# A helical minibinder against a DUF86 domain-containing protein

An isoleucine ringed by mostly hydrophobic binder side chains marks the site studied here on the target, a DUF86 domain-containing protein. All structures and binding changes are computed predictions, not measurements.

Target: MPRDYKLYLSDILDAIERIENYTYNINTYNKFLEQQIVQDVVIKNLMIIGEAVKKIPNEIKSKYPNSDWKKIAGFRDVLIHSYFKINLLIIWDVIENKLPLLKEDIIQILKELDNDI

Starting binder: QSPEETLQELIDMVQNGASDEELKEKYRELFKESQGIEGPLSPEDEKLMEEEWPPFKPYLEWMAASNQ

Predicted complex (target, then binder):
């Protein structure tokens, strides 16, 4: 049981780090808008994150209110409409202002799981 | 104006307590700008805009909360 969602936590962390690796030299929305391949990588990994978050127990998520777990879980539904540039604005805000908080929370959850073993 | 500027106006409107109707009208401008539409929306685009607004609004509110 705990090992099942630990793998999902690792998947989330890996996906965040992939986004960071592709975006570290992209410092403005206008530059992000020009980078179609980066946009596609980010969208794919945000959808992976959203599906994986659904597998994390609510008891765990409730301890970390800085992450909006419901909005994160909804990434696939909202990003399916990514054919509109409006979704790129959402995505850019997520990269800048949301993923760092989620990353901190995921790292802390993984740390607590290792200590409880 | 650019979609980024219109989005910032939407964010400011949420922070200042604008009504759903006011937010949706500004969203119509964002939708048109993001699609490169300069005139009235076609019936098909109007339907699409109406369908996209409800799922967008919670994410707009999430953006507004983090930009304070």
């Amino acid at each position: 049981m705990p090992r099942d969602y630990k793998l999902y936590l690792s998947d989330i962390l890996d996906a965040i780090e992939r986004i960071e690796n592709y975006t570290y030299n992209i410092n403005t929305y206008n530059k992000f808008l020009e980078q179609q391949i980066v946009q596609d990588v980010v969208i794919k990994n945000l959808m992976i994150i959203g599906e994986a978050v659904k597998k994390i127990p609510n008891e765990i998520k409730s301890k970390y209110p800085n992450s909006d777990w419901k909005k994160i879980a909804g990434f696939r539904d909202v990003l399916i409409h990514s054919y509109f540039k409006i979704n790129l604005l959402i995505i850019w805000d997520v990269i800048e202002n949301k993923l760092p908080l989620l990353k901190e929370d995921i790292i802390q959850i993984l740390k607590e799981l290792d200590n409880d073993i | 104006q650019s979609p980024e500027e219109t989005l910032q106006e939407l964010i400011d409107m949420v922070q200042n307590g604008a009504s759903d109707e006011e937010l949706k009208e500004k969203y119509r401008e964002l939708f048109k700008e993001s699609q490169g539409i300069e005139g009235p929306l076609s019936p098909e685009d109007e339907k699409l805009m109406e369908e996209e607004w409800p799922p967008f609004k919670p994410y707009l509110e999430w953006m507004a909360a983090s930009n304070q």

That isoleucine, target I86, lies chiefly against helix 2 of the 68-residue binder. Binder helix 1 meets target Y29 and L89, while helix 3 reaches from target F84 to K98. Each variant is made from the baseline, the best design so far.

## Contacts along binder helices 2 and 3

S34I/P55K/Y59P replaces a helix 2 serine against target I86, a helix 3 proline grazing V78, and a helix 3 tyrosine that contacts target K71, F75, V78 and I90 and hydrogen-bonds to the K71 and G74 backbone. The combination appears to impair predicted binding severely, leaving no reliable pose. Proline may disrupt the helix, although its effect is not isolated.

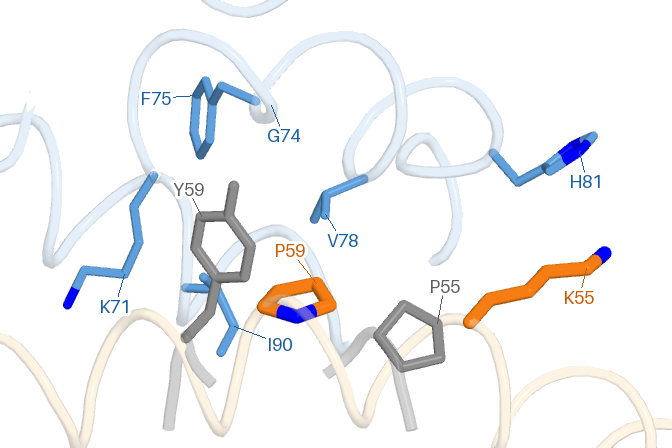
Y59P and P55K near target K71, G74, F75, V78 and I90, with old side chains gray, new ones orange and target residues blue. These views use one predicted model apiece and draw its polar contacts as dashes; the text follows the consensus of the predictions, so the two can differ.

E4K/S34D/E52W changes one residue in each helix, previously touching target Y29, I86 and H81, respectively. Afterward, the binder is predicted to hold on about as tightly as the baseline, which is retained. Binder K4 meets target L89, D34 hydrogen-bonds to the K85 and I86 backbone, and W52 covers H81, Y83 and F84. These gains may offset packing lost by binder Y27, F31 and L48.

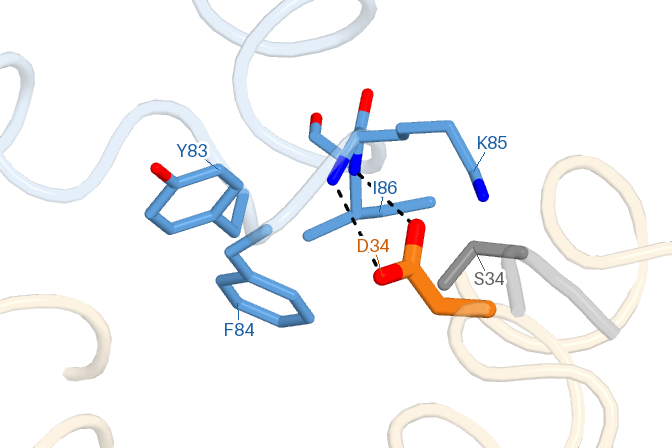
S34D beside target Y83, F84, K85 and I86.

E4M/E52L/W62Q alters the same two glutamates and a helix 3 tryptophan lodged among target D68, K71, I72, F75 and K98. The computed verdict is strongly unfavorable, and no dependable complex emerges. Glutamine plausibly cannot fill the space left by the broad indole ring, though the other replacements may contribute.

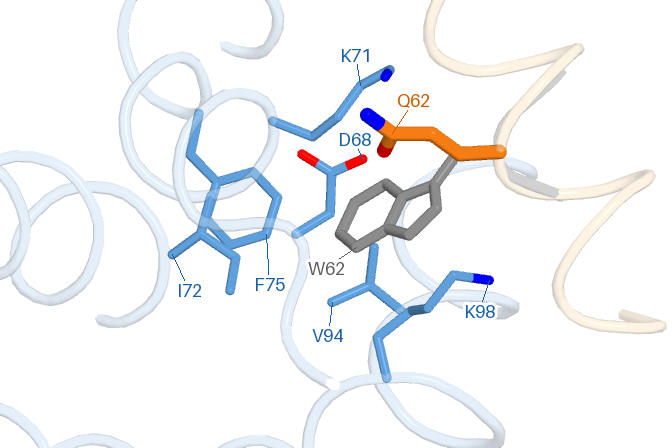
W62Q laid onto the earlier pose, among target D68, K71, I72, F75, V94 and K98.

L30F/S34E/N67R replaces two helix 2 residues against target I86 and a loop asparagine skimming D93 and N97. Against the baseline, it ranks far lower for predicted binding. Its placement is uncertain, so crowding around I86 is only a possible cause.

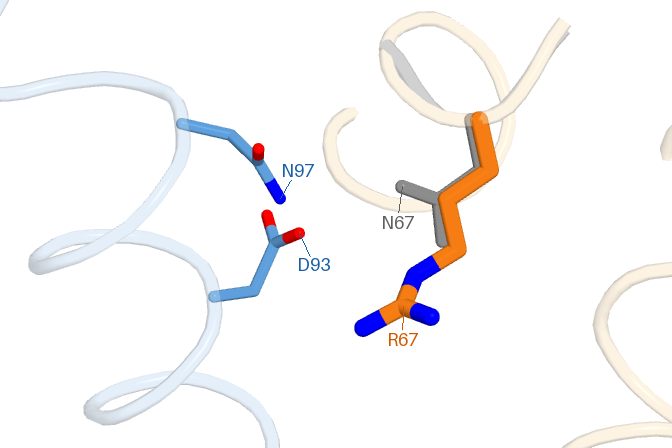
N67R near target D93 and N97.

L30F/M63H/S66N combines the same leucine replacement with changes to a helix 3 methionine against target D93 and a loop serine hydrogen-bonded to K98. It appears to weaken modelled binding greatly. With no trustworthy pose, contacts cannot identify the cause.

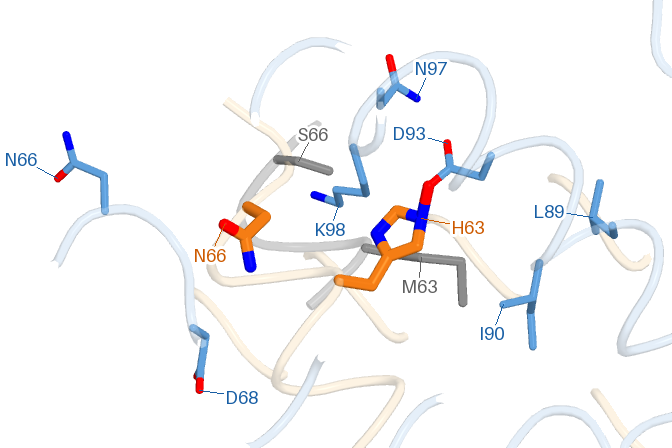
Binder M63H and S66N near target I90, D93, N97 and K98.

## The edges near target D93 and F84

I11K/P55K places lysines at a helix 1 position with no persistent target contact and at the helix 3 proline grazing V78. The binder is now predicted to hold on more tightly, and this variant becomes the baseline. Binder K11 forms a salt bridge with target D93, while K55 finds no lasting partner. Binder L30 gains target L89, and some contacts with K71 disappear. Charge pairing is the likely benefit, although removing a helical proline may also help.

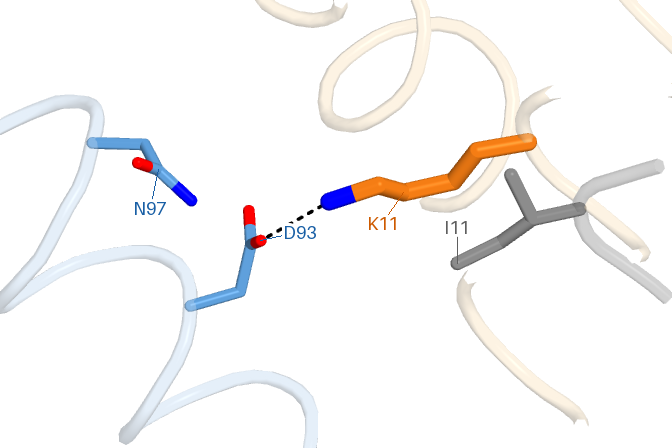
I11K beside target D93 and N97.

P3F/S34L/Q35W enlarges a helix 1 residue brushing target L89, the serine against I86, and a helix 2 glutamine lightly touching F84 and K85. The predicted verdict is strongly unfavorable. No reliable pose results, perhaps because this edge cannot accommodate so much bulk.

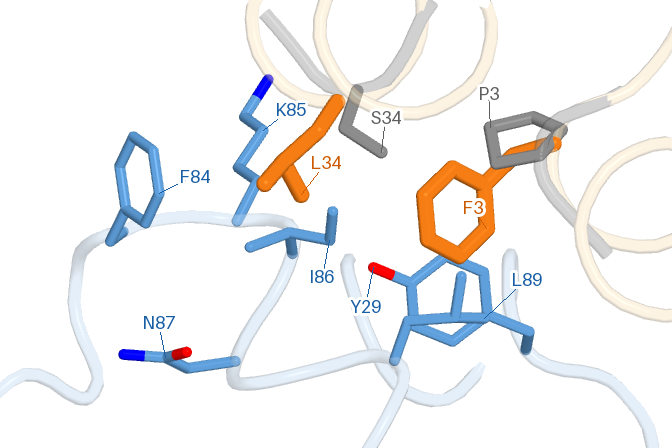
S34L and P3F laid onto the earlier pose, near target Y29, F84, K85, I86 and L89.

S34I/L48E replaces the serine against target I86 and a helix 3 leucine resting on F84. It ranks below the baseline for predicted binding. Binder I34 contacts target K85 and I86, but E48 has no stable partner. A carboxylate is probably a poor substitute for leucine against an aromatic ring.

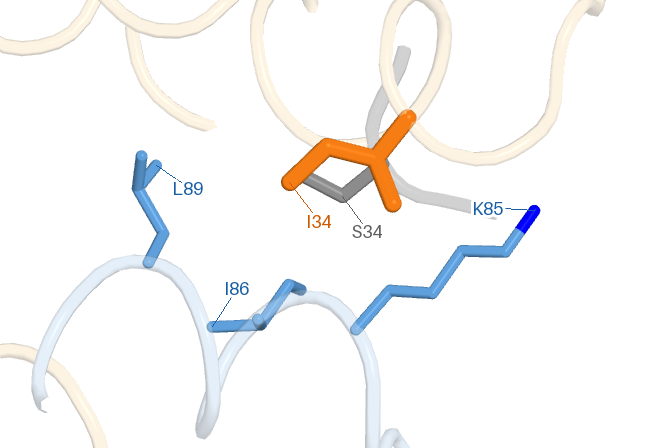
S34I beside target K85, I86 and L89.

## The surface around target L89 and I90

S34I/M63L pairs the same serine replacement with a change to the methionine, which in this baseline touches target I90 and D93. The pair appears to impair predicted binding. Binder L63 keeps both contacts, but I34 meets target Y83 and K85 instead of I86. Binder Y27 also loses I86, and Y59 loses F75 and I90, suggesting that the helices sit less snugly.

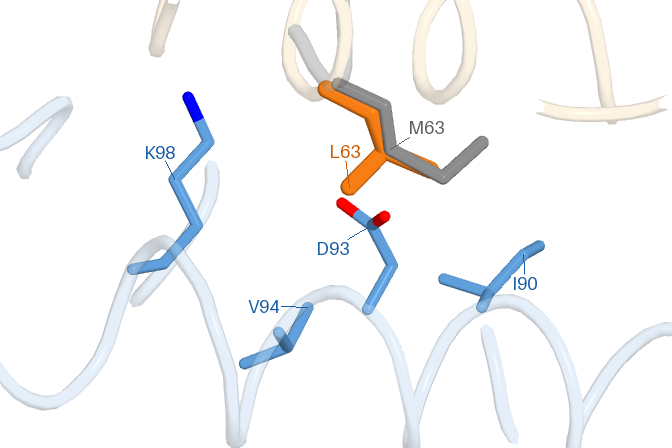
M63L among target I90, D93, V94 and K98.

E4R/L30W changes a helix 1 glutamate hydrogen-bonded to the target Y29 backbone and the helix 2 leucine spanning I86 and L89. The resulting binder is expected to hold on more loosely than the baseline. Binder R4 only grazes Y29, W30 retains just L89, and the K11 salt bridge disappears. The larger side chains may displace neighboring contacts.

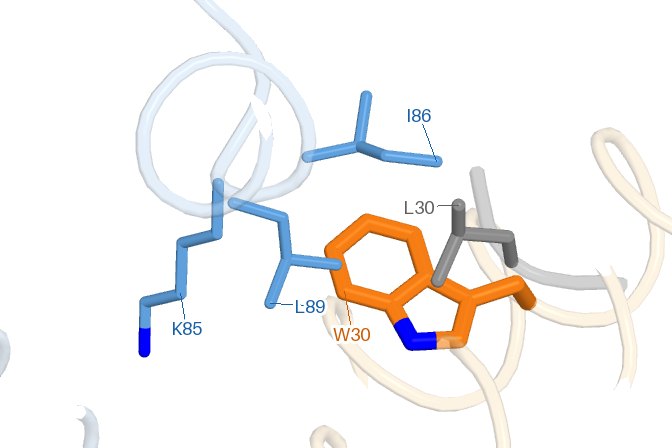
L30W near target K85, I86 and L89, with the old binder laid onto the new pose.

S34L/E52L/M63D replaces residues lying against target I86, F84 and the I90–D93 pair, respectively. The modelled verdict is strongly unfavorable. Both leucines keep those partners, and binder D63 forms a salt bridge with target K98. However, D63 sits near target D93, and binder E4 approaches target E96, so repulsion between acids may outweigh the gains.

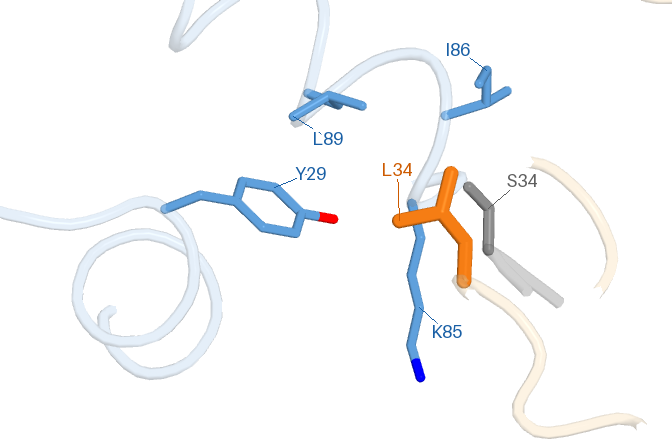
S34L among target Y29, K85, I86 and L89.

L7V/S34E/M63R shortens a helix 1 leucine on target L89 and puts charges at the positions facing I86 and I90–D93. It ranks far below the baseline for computed binding. The binder shifts: its E34 pairs with target K44, its V7 and R63 meet D40, and its K11 loses D93. The new salt bridges apparently do not compensate for disrupting the original interface.

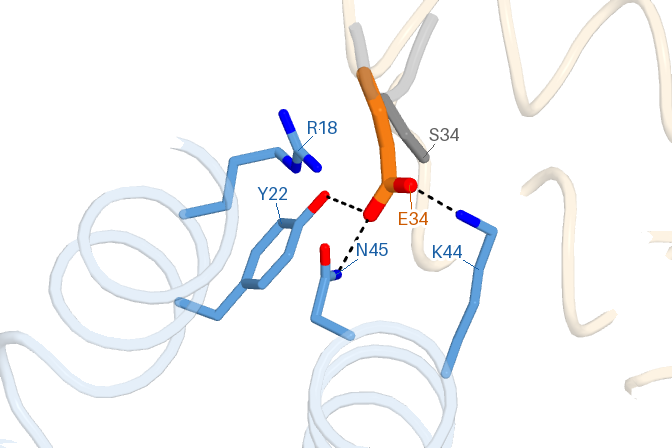
S34E near target R18, Y22, K44 and N45, with the old binder laid onto the new pose.

E52Q/Y59Q/M63L changes three helix 3 residues: the glutamate on target F84, the tyrosine contacting K71, G74, F75, V78 and I90, and the methionine on I90 and D93. The set appears to improve predicted binding and becomes the baseline. Binder Q52 and L63 keep their partners, Q59 retains only V78 and I90, and L7 gains target D93. These contacts do not clearly explain the improvement, and no replacement can be credited alone.

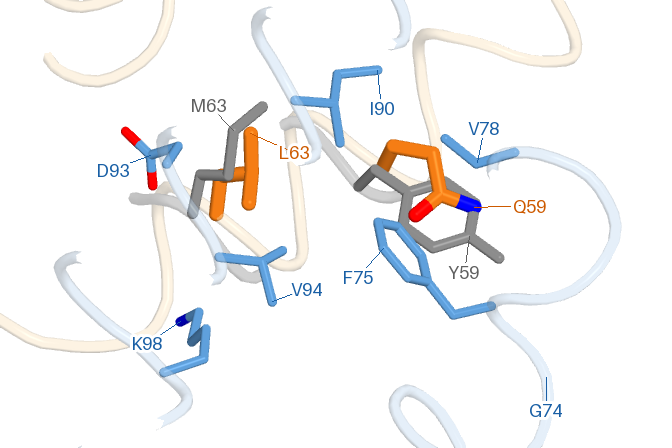
Y59Q and M63L near target F75, V78, I90 and D93.

## The flanks of target I86

K11I/S34T/K55V replaces the lysine paired with target D93, the serine now only brushing K85 and I86, and a helix 3 lysine without a regular partner. The binder is then predicted to hold on far more loosely than the baseline. Binder I11 scarcely reaches D93, while T34 contacts K85 and I86 and binder F31 loses I86. The missing salt bridge probably contributes.

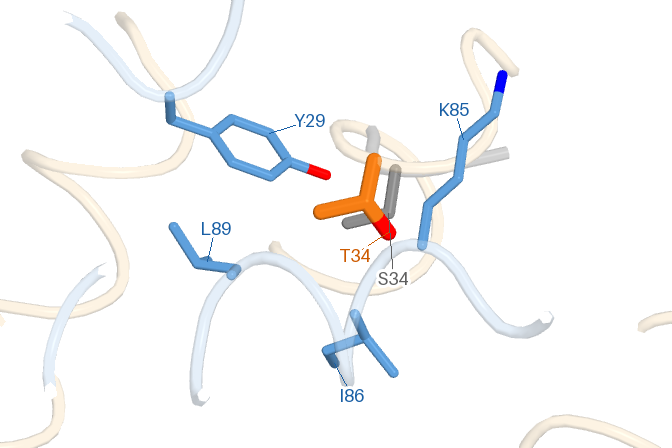
S34T near target Y29, K85, I86 and L89.

S34I/L48Q/Q52N changes that serine and both helix 3 residues resting on target F84. The predicted verdict is unfavorable. Binder I34 contacts target K85 and I86, but Q48 moves to Y83 and N52 only skims H81, S82 and Y83. Uncovering F84 is a plausible cause, alongside packing lost by binder F31, Q59 and W62.

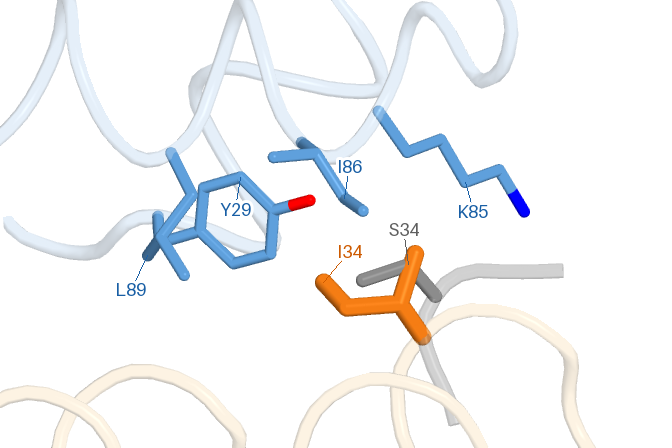
S34I near target Y29, K85, I86 and L89.

K11I/N16A/L48E replaces the partner of target D93, a helix 1 asparagine with no consistent contact, and the leucine on F84. It ranks far below the baseline for predicted binding and has no reliable pose. Removing both the salt bridge and the leucine packing could account for this.

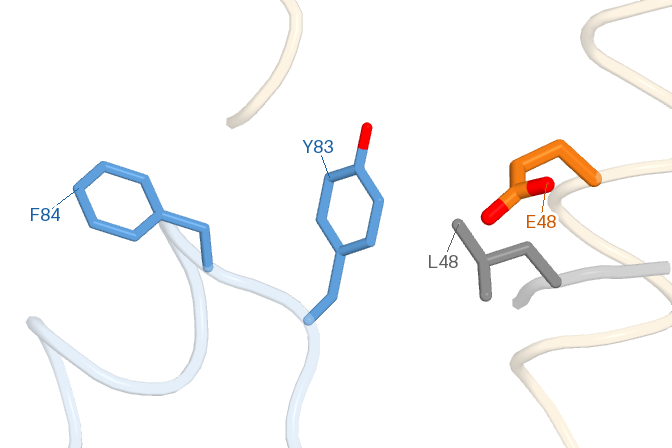
L48E beside target Y83 and F84.

## The interface as a whole

The best design carries I11K/E52Q/P55K/Y59Q/M63L. It ranks far above the start for predicted binding, and its interface is modelled with confidence.

Final binder: QSPEETLQELKDMVQNGASDEELKEKYRELFKESQGIEGPLSPEDEKLMEEQWPKFKPQLEWLAASNQ

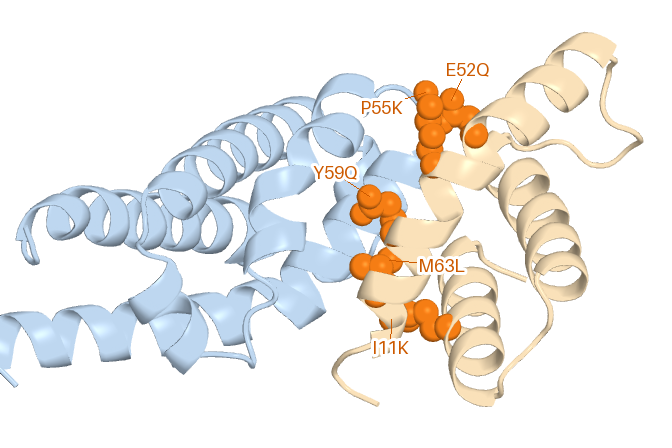
The final complex, with the target pale blue, the binder pale orange and side chains that differ from the start as orange spheres.

The predictions favor a hydrophobic center, with binder Y27, L30, F31 and F56 around target I86, L7 on L89, and L48 on F84. They also favor keeping the large aromatic W62 against target I72, F75 and V94, and placing a positive charge at binder position 11 opposite D93. Uncharged side chains suit the remaining helix 3 contacts: glutamine at 52 and 59, and leucine at 63.

Because replacements always come in groups, the cautions are inferences. The predictions disfavor proline at binder position 59, aromatics at 30, polar residues at 48 and either charge at 63. At position 34, aspartate appears tolerated in one combination, but every variant with threonine, isoleucine, leucine or glutamate fares worse, leaving the small serine as the best-supported choice.